An arginine lying beside a tryptophan and two tyrosines, a positive charge among aromatic rings, was the most distinctive residue of this site on a DUF1579 domain-containing protein from Nocardia.

Target sequence: MKTDRTTNPAIADLAVLHGEWMIELSNTKFLPSPESRAQGRVVAEWLDNTALVMRQIGDGDAATWIIGRDQAESEYTVLYSDSRGSSRVYRMTLTDGDWQIWRTTTQSTQRFRGRVSGDGTGIIGEWEDSEDGTTWARDFTLEYRRVEAGR

Starting 70-residue minibinder: MKKLERAFKKIDRFLRRLREKAKSRRYPGFLRRPRYEVFRKGGKQYLRLRAYVFLSDIIFEVTYEVEIER

Computed backbone of the complex, before any changes:
């Protein structure tokens, strides 16, 4: 039975991400106008007492983020996989509402930098990309809004 | 009909711009499960595209609507 809690202290701080979220993209050069928006959905659930699994839901497409942490380390490890056949490893921190995700390859670094609201119902941040690790360009602004339980 | 064809061409231009702007991402299958529908609003007809896209590693549903001109 899935719950909204875990007893594993290595991942317990991830509870602020648990639940269902609507996400919204904005402020991106990928869309034709500054008013353009795009929406998505994320459901985050505990995988027993071992990890938090965040699923991005599309009709027939999916992406999965499996988030865990070695108790002796300060950073989380994230295994990402999707229906396109992509598989990657990200690094992550989440401390006092400051949420950071990043991945570095030989050609580039991608990162997310966001903040969880004080009441835990919203997250706003930006995905950015860098070819040299020091100059960053925004890919898009990403907002998470918690979906209320109920019908 | 020539009016509906122009509406599709506007959507094709929108899709081309999305693909061009996403070049640095280079993802196969950029546009996923496109759906088209015609609907009415305020006495005018519109063509709506709904589709899923991956922008980086995030899935979004994109909606784009154009008026079918008289």

All structures and outcomes here came from computational prediction, and real binding may differ.

At the start, binder Asp57 paired with that arginine, target Arg88, and with target Arg84. Binder Phe60 lay against a hydrophobic patch around target Leu25, and the binder's helix covered target Phe30 and Pro32. Each step mutated the parent, meaning the best binder so far.

## Step 1: Arg25, Leu55, Asp57

Serine in place of Arg25, tyrosine in place of Leu55 and methionine in place of Asp57 were predicted to preserve affinity, so the parent stayed. Salt bridges to target Asp139, Arg84 and Arg88 disappeared. Tyr55 hydrogen-bonded to target Asp139 and Met57 settled among the target's aromatic rings, reaching Trp127, which may have compensated.

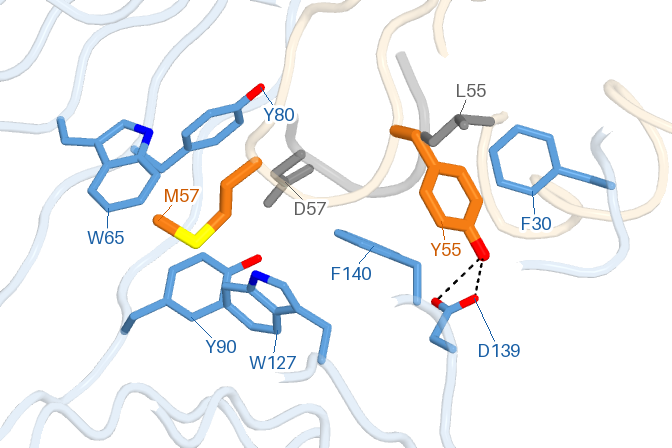
Methionine at 57 and tyrosine at 55 near target Trp65, Trp127 and Asp139, with old side chains gray, new ones orange and target residues blue. The close-ups each come from a single predicted structure, whose polar contacts are dashed; the discussion ignores those that don't recur across predictions.

## Step 2: Arg35

Asparagine in place of Arg35 left predicted binding about level and was not kept. The salt bridge to target Asp59 was lost, suggesting that it contributed little.

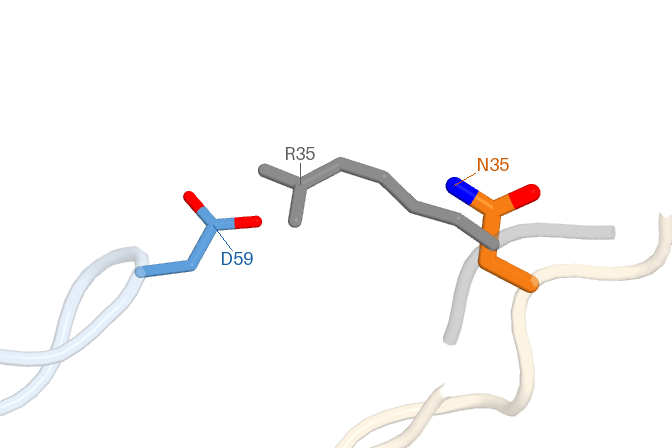
Asparagine in place of Arg35, with target Asp59.

## Step 3: Arg32, Leu55

The binder received alanine in place of Arg32 and glutamine in place of Leu55; the computed outcome was essentially unchanged, and neither was kept. The salt bridge to target Asp61 went, perhaps offset by hydrogen bonds from Gln55 to target Thr28 and Asp139.

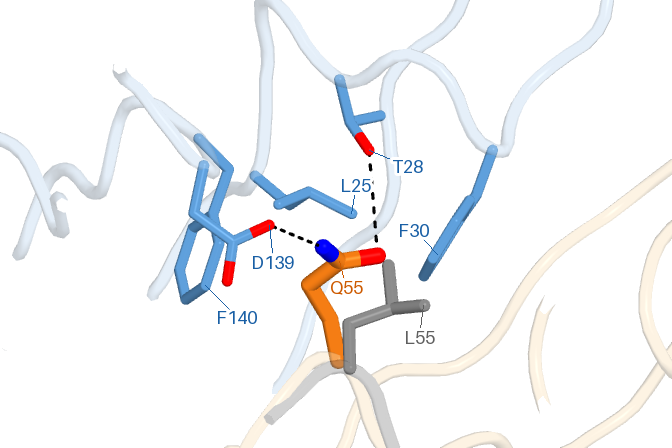
Glutamine in place of Leu55, with target Thr28, Phe30 and Asp139.

## Step 4: Tyr27, Leu55, Asp57

With methionine in place of Tyr27, valine in place of Leu55 and glutamine in place of Asp57, modelled binding declined. The binder could not be placed reliably, leaving the cause unclear. Losing Asp57's charge was not an obvious explanation, since step 1 had tolerated that.

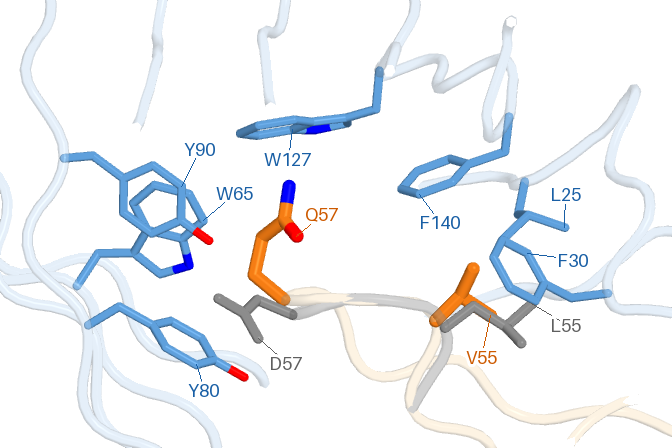
Glutamine at 57 and valine at 55, with target Phe30, Trp65 and Tyr80.

## Step 5: Leu18, Asp57, Glu61

For asparagine in place of Leu18, serine in place of Asp57 and leucine in place of Glu61, the predicted verdict was weaker binding. No dependable structure emerged. In the parent, Leu18 had touched target Phe30 and Asp57 had engaged the target's arginines, so either loss could have mattered.

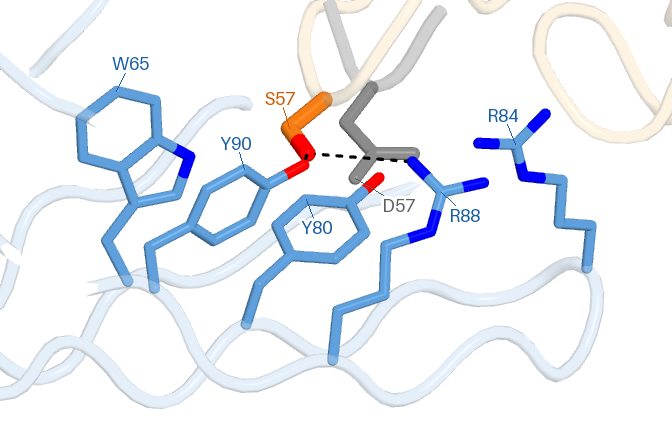
Serine in place of Asp57, with target Arg84, Arg88 and Tyr90.

## Step 6: Arg17, Glu61

Isoleucine in place of Arg17 and glutamine in place of Glu61 were expected to preserve affinity, and the starting design remained the parent. Arg17 had only grazed target Pro32. Position 61 retained its hydrogen bond to target Gln39, which ran between backbones and needed no particular side chain.

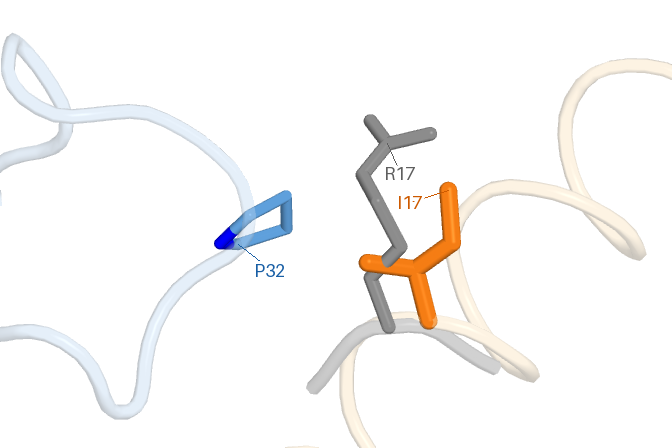
Isoleucine in place of Arg17, with target Pro32.

## Step 7: Thr63

Isoleucine in place of Thr63 moved predicted binding upward and was carried forward. Neither residue contacted the target consistently. Isoleucine suits β-strands, so the benefit may have been indirect: elsewhere, binder Arg26 gained a salt bridge to target Asp129, and binder Lys21 a hydrogen bond to the backbone of target Lys29.

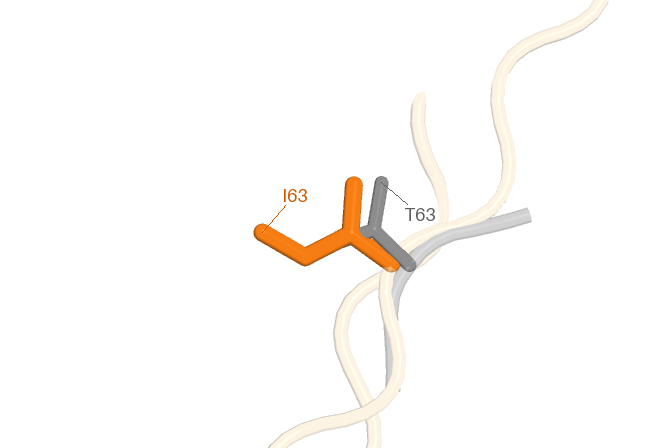
Isoleucine in place of Thr63, with no target residue near enough to show.

## Step 8: Arg26, Phe30, Phe54

The binder took glutamine in place of Arg26 and tryptophan in place of both Phe30 and Phe54, and the computed outcome was a decline. Position 26 lost its salt bridges to target Asp129 and Glu131, position 30 left target Arg84, and Trp54 shifted toward target Ala62 and Ala63. No single mutation could be blamed.

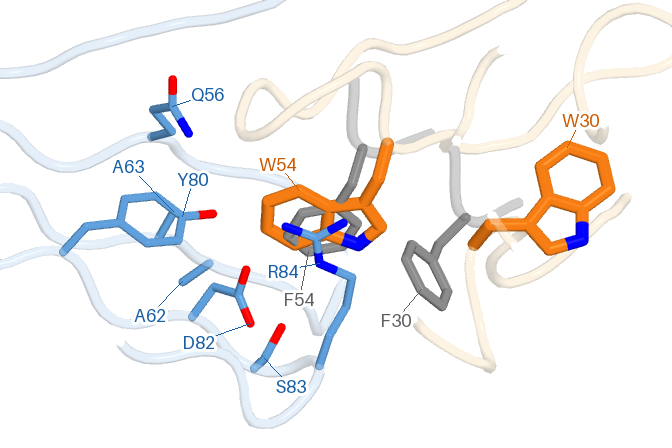
Tryptophans at 54 and 30, with target Ala62, Asp82 and Arg84.

## Step 9: Phe60

When leucine was introduced in place of Phe60, predicted binding declined. Leucine still touched target Ile23, Leu25, Ala38 and Gln39 but no longer reached Phe140 or Leu142, so it probably filled this hydrophobic patch less completely.

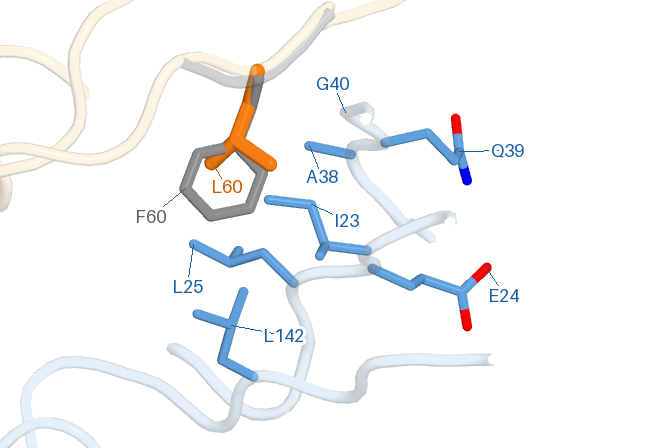
Leucine in place of Phe60, with target Ile23, Leu25 and Leu142.

## Step 10: Arg25

The modelled verdict on glutamate in place of Arg25 was worse binding. A salt bridge with target Asp139 became a close approach of negative charges. Serine had been tolerated here within step 1, so repulsion seemed a likelier cause than the missing bridge.

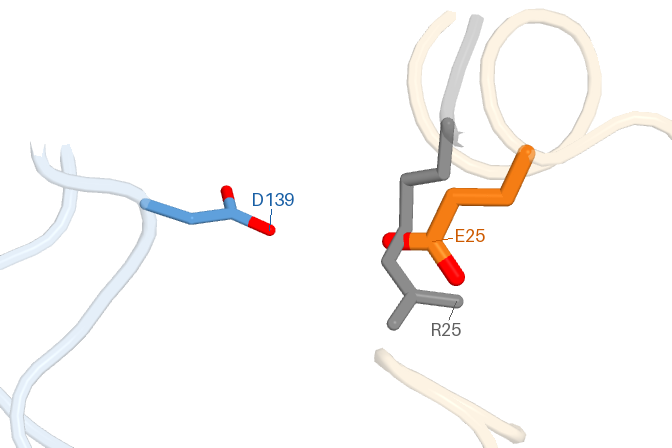
Glutamate in place of Arg25 near target Asp139, with the old binder overlaid on the new pose.

## Step 11: Ala22, Phe54, Phe60

Valine in place of Ala22, tyrosine in place of Phe54 and alanine in place of Phe60 were predicted to reduce affinity. Tyr54 added hydrogen bonds to target Asp61 and Ser83, but Ala60 reached only target Leu25 and Ala38. Lost hydrophobic packing was a plausible cause, though not tested alone here.

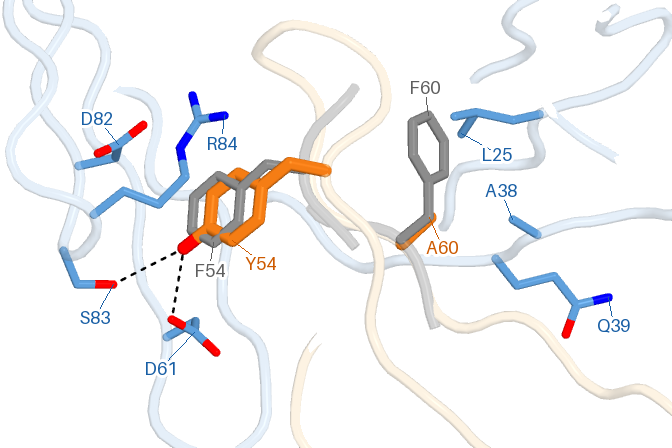
Tyrosine at 54 and alanine at 60, with target Leu25, Asp61 and Ser83.

## Step 12: Ile58

Glutamine in place of Ile58 sent computed binding downward. Isoleucine had rested against target Trp127, whereas glutamine lay against target Leu142. A polar amide probably gave up water there for little return.

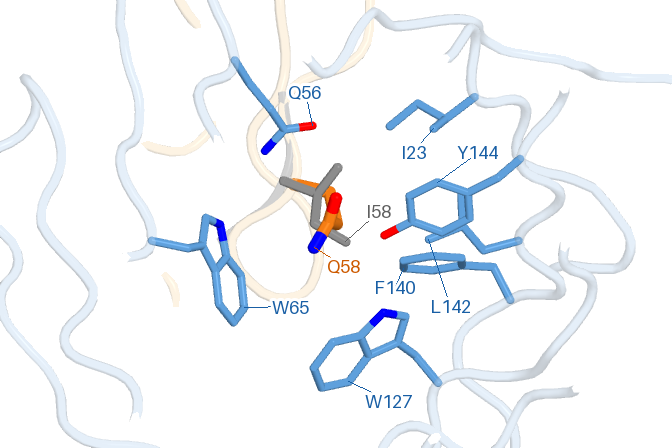
Glutamine in place of Ile58, with target Trp127 and Leu142.

## Step 13: Arg17, Phe60, Arg70

The mutations were glutamate in place of Arg17, leucine in place of Phe60 and glutamine in place of Arg70; the predicted outcome was an improvement, giving a new parent. Binder Glu17 and Leu18 now touched target Pro32, and binder Phe14 reached target Ser33 and Ser36, while Gln70 made no lasting contact. Leu60 alone had been unfavorable, so closer helix packing may have outweighed its shorter reach.

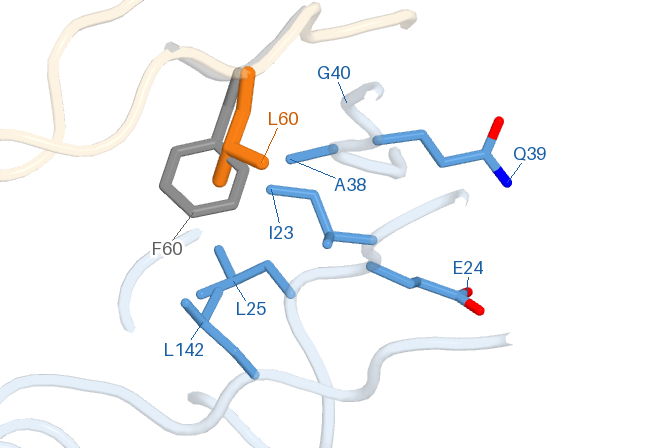
Leucine in place of Phe60, with target Leu25, Ala38 and Gln39.

## Step 14: Arg32, Glu61

With leucine in place of Arg32 and valine in place of Glu61, modelled binding improved, and both were kept. Leu32 touched target Asp61 without the former salt bridge. Val61, a good strand former, retained the backbone hydrogen bond to target Gln39 and added packing against it, a possible contribution to the pair's gain.

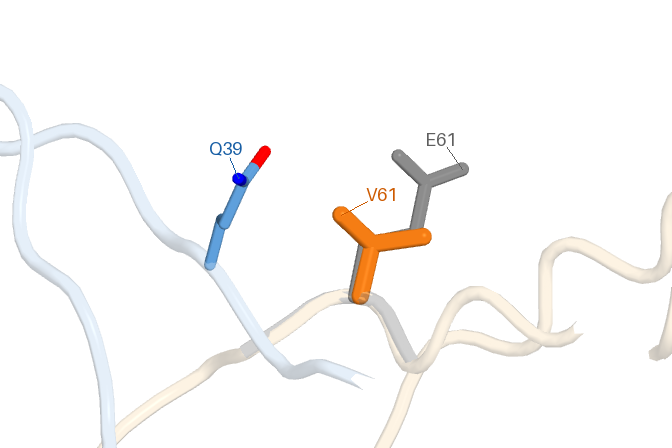
Valine in place of Glu61, with target Gln39.

## Step 15: Val62

For aspartate in place of Val62, the predicted verdict was far weaker binding. Valine had leaned on target Leu31, and the mutant's position was uncertain. A charge presumably suited neither that hydrophobic neighbor nor the binder's strand.

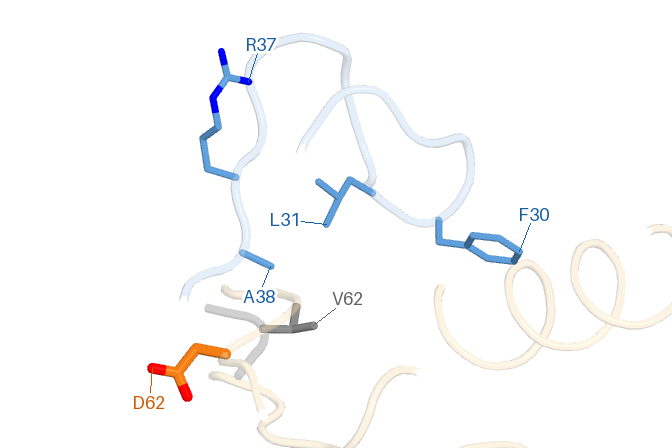
Aspartate in place of Val62, with target Phe30 and Leu31.

## Step 16: Ile58, Val61

Threonine in place of Ile58 and glutamate in place of Val61 were expected to reduce affinity. Thr58 still met target Leu142, though with less nonpolar surface, and Glu61 gave up the packing against target Gln39. Either could have contributed.

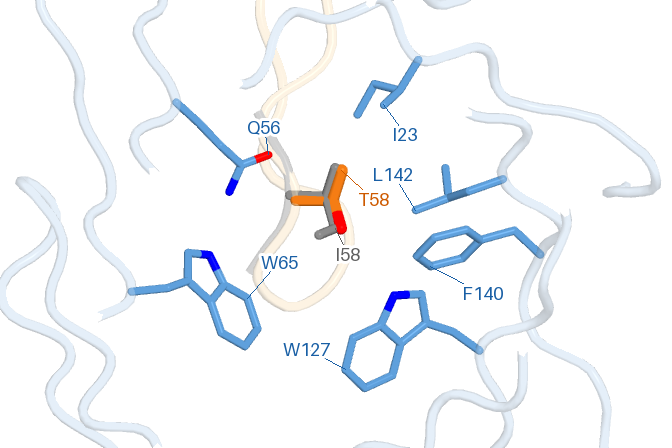
Threonine in place of Ile58, with target Trp127 and Leu142.

## Step 17: Pro28, Leu32, Ile58

Leucine in place of Pro28, arginine in place of Leu32 and glutamine in place of Ile58 drove predicted binding sharply downward. Position 28 lost a faint contact with target Arg84, and position 32 left target Asp61. Gln58, already unfavorable alone, put its amide against target Phe140 and Leu142, probably explaining part of the drop.

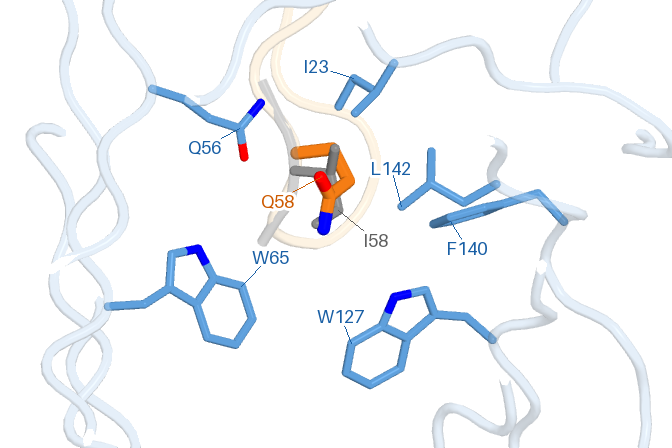
Glutamine in place of Ile58, with target Phe140 and Leu142.

## Step 18: Arg25, Leu32, Val61

The binder received lysine in place of Arg25, tyrosine in place of Leu32 and glutamine in place of Val61, and the computed outcome was a large decline. Lys25 maintained the salt bridge to target Asp139, but these positions lost their packing against target Phe30, Asp61 and Gln39, respectively. The losses may have added up.

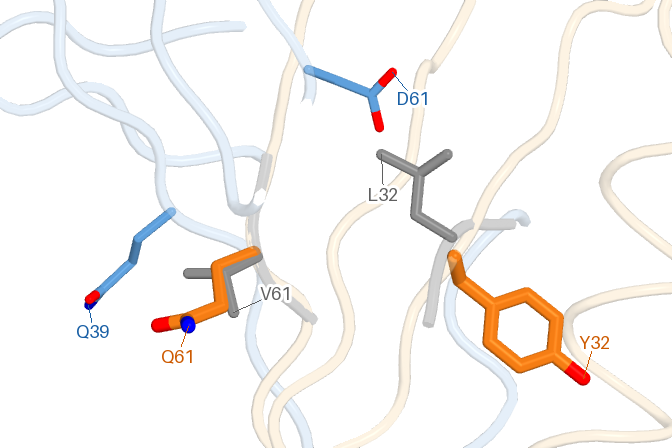
Glutamine at 61 and tyrosine at 32, with target Gln39 and Asp61.

## Step 19: Glu17, Phe54, Leu60

With arginine in place of Glu17, alanine in place of Phe54 and lysine in place of Leu60, predicted binding fell steeply. No trustworthy complex was obtained. Judging from the parent, alanine removed a ring that had covered target Asp82 and Arg84, and lysine brought charge toward hydrophobic target Leu25.

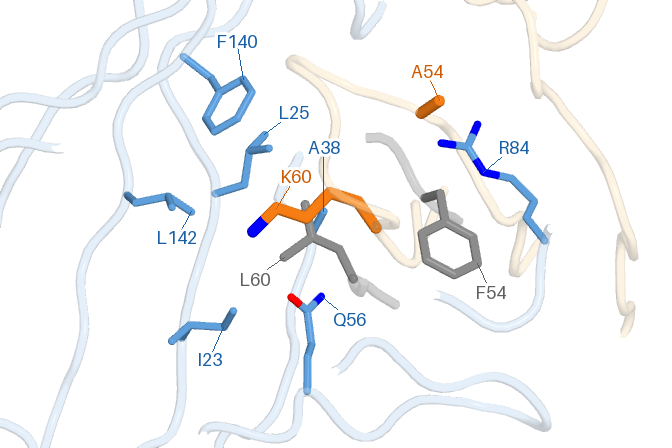
Lysine at 60 and alanine at 54, with target Leu25, Ala38 and Arg84.

## The resulting design

The best design came from step 14 and was predicted to bind far better than the start. It carried Glu17, Leu32, Leu60, Val61, Ile63 and Gln70.

Final sequence: MKKLERAFKKIDRFLRELREKAKSRRYPGFLLRPRYEVFRKGGKQYLRLRAYVFLSDIILVVIYEVEIEQ

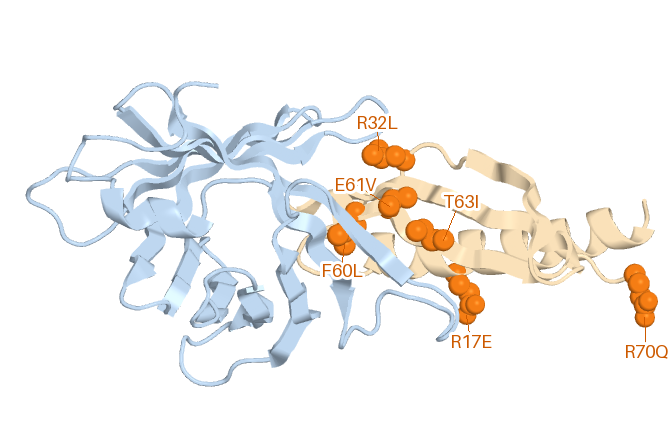
The whole final complex, target pale blue and binder pale orange, with mutated side chains as orange spheres.

The predictions favored a hydrophobic binder strand pairing with the backbone of target Arg37 and Gln39: isoleucine at 58 and 63, valine at 61 and 62, and a large nonpolar residue at 60. Phenylalanine beat leucine there in isolation, although leucine served alongside Glu17 and Gln70.

Around that strand, the favored binders laid their helix over target Phe30 and Pro32, kept Phe54 and Leu32 against target Asp61, and offered Arg25 and Arg26 to target Asp139, Asp129 and Glu131. Binder Asp57 matched target Arg84 and Arg88, though methionine was tolerated in one combination, and the salt bridges from binder positions 32 and 35 appeared dispensable.

The predictions argued most directly against glutamate at binder position 25, glutamine at 58 and aspartate at 62. Less certainly, because other mutations came along, they also disfavored a tiny or charged side chain at 60.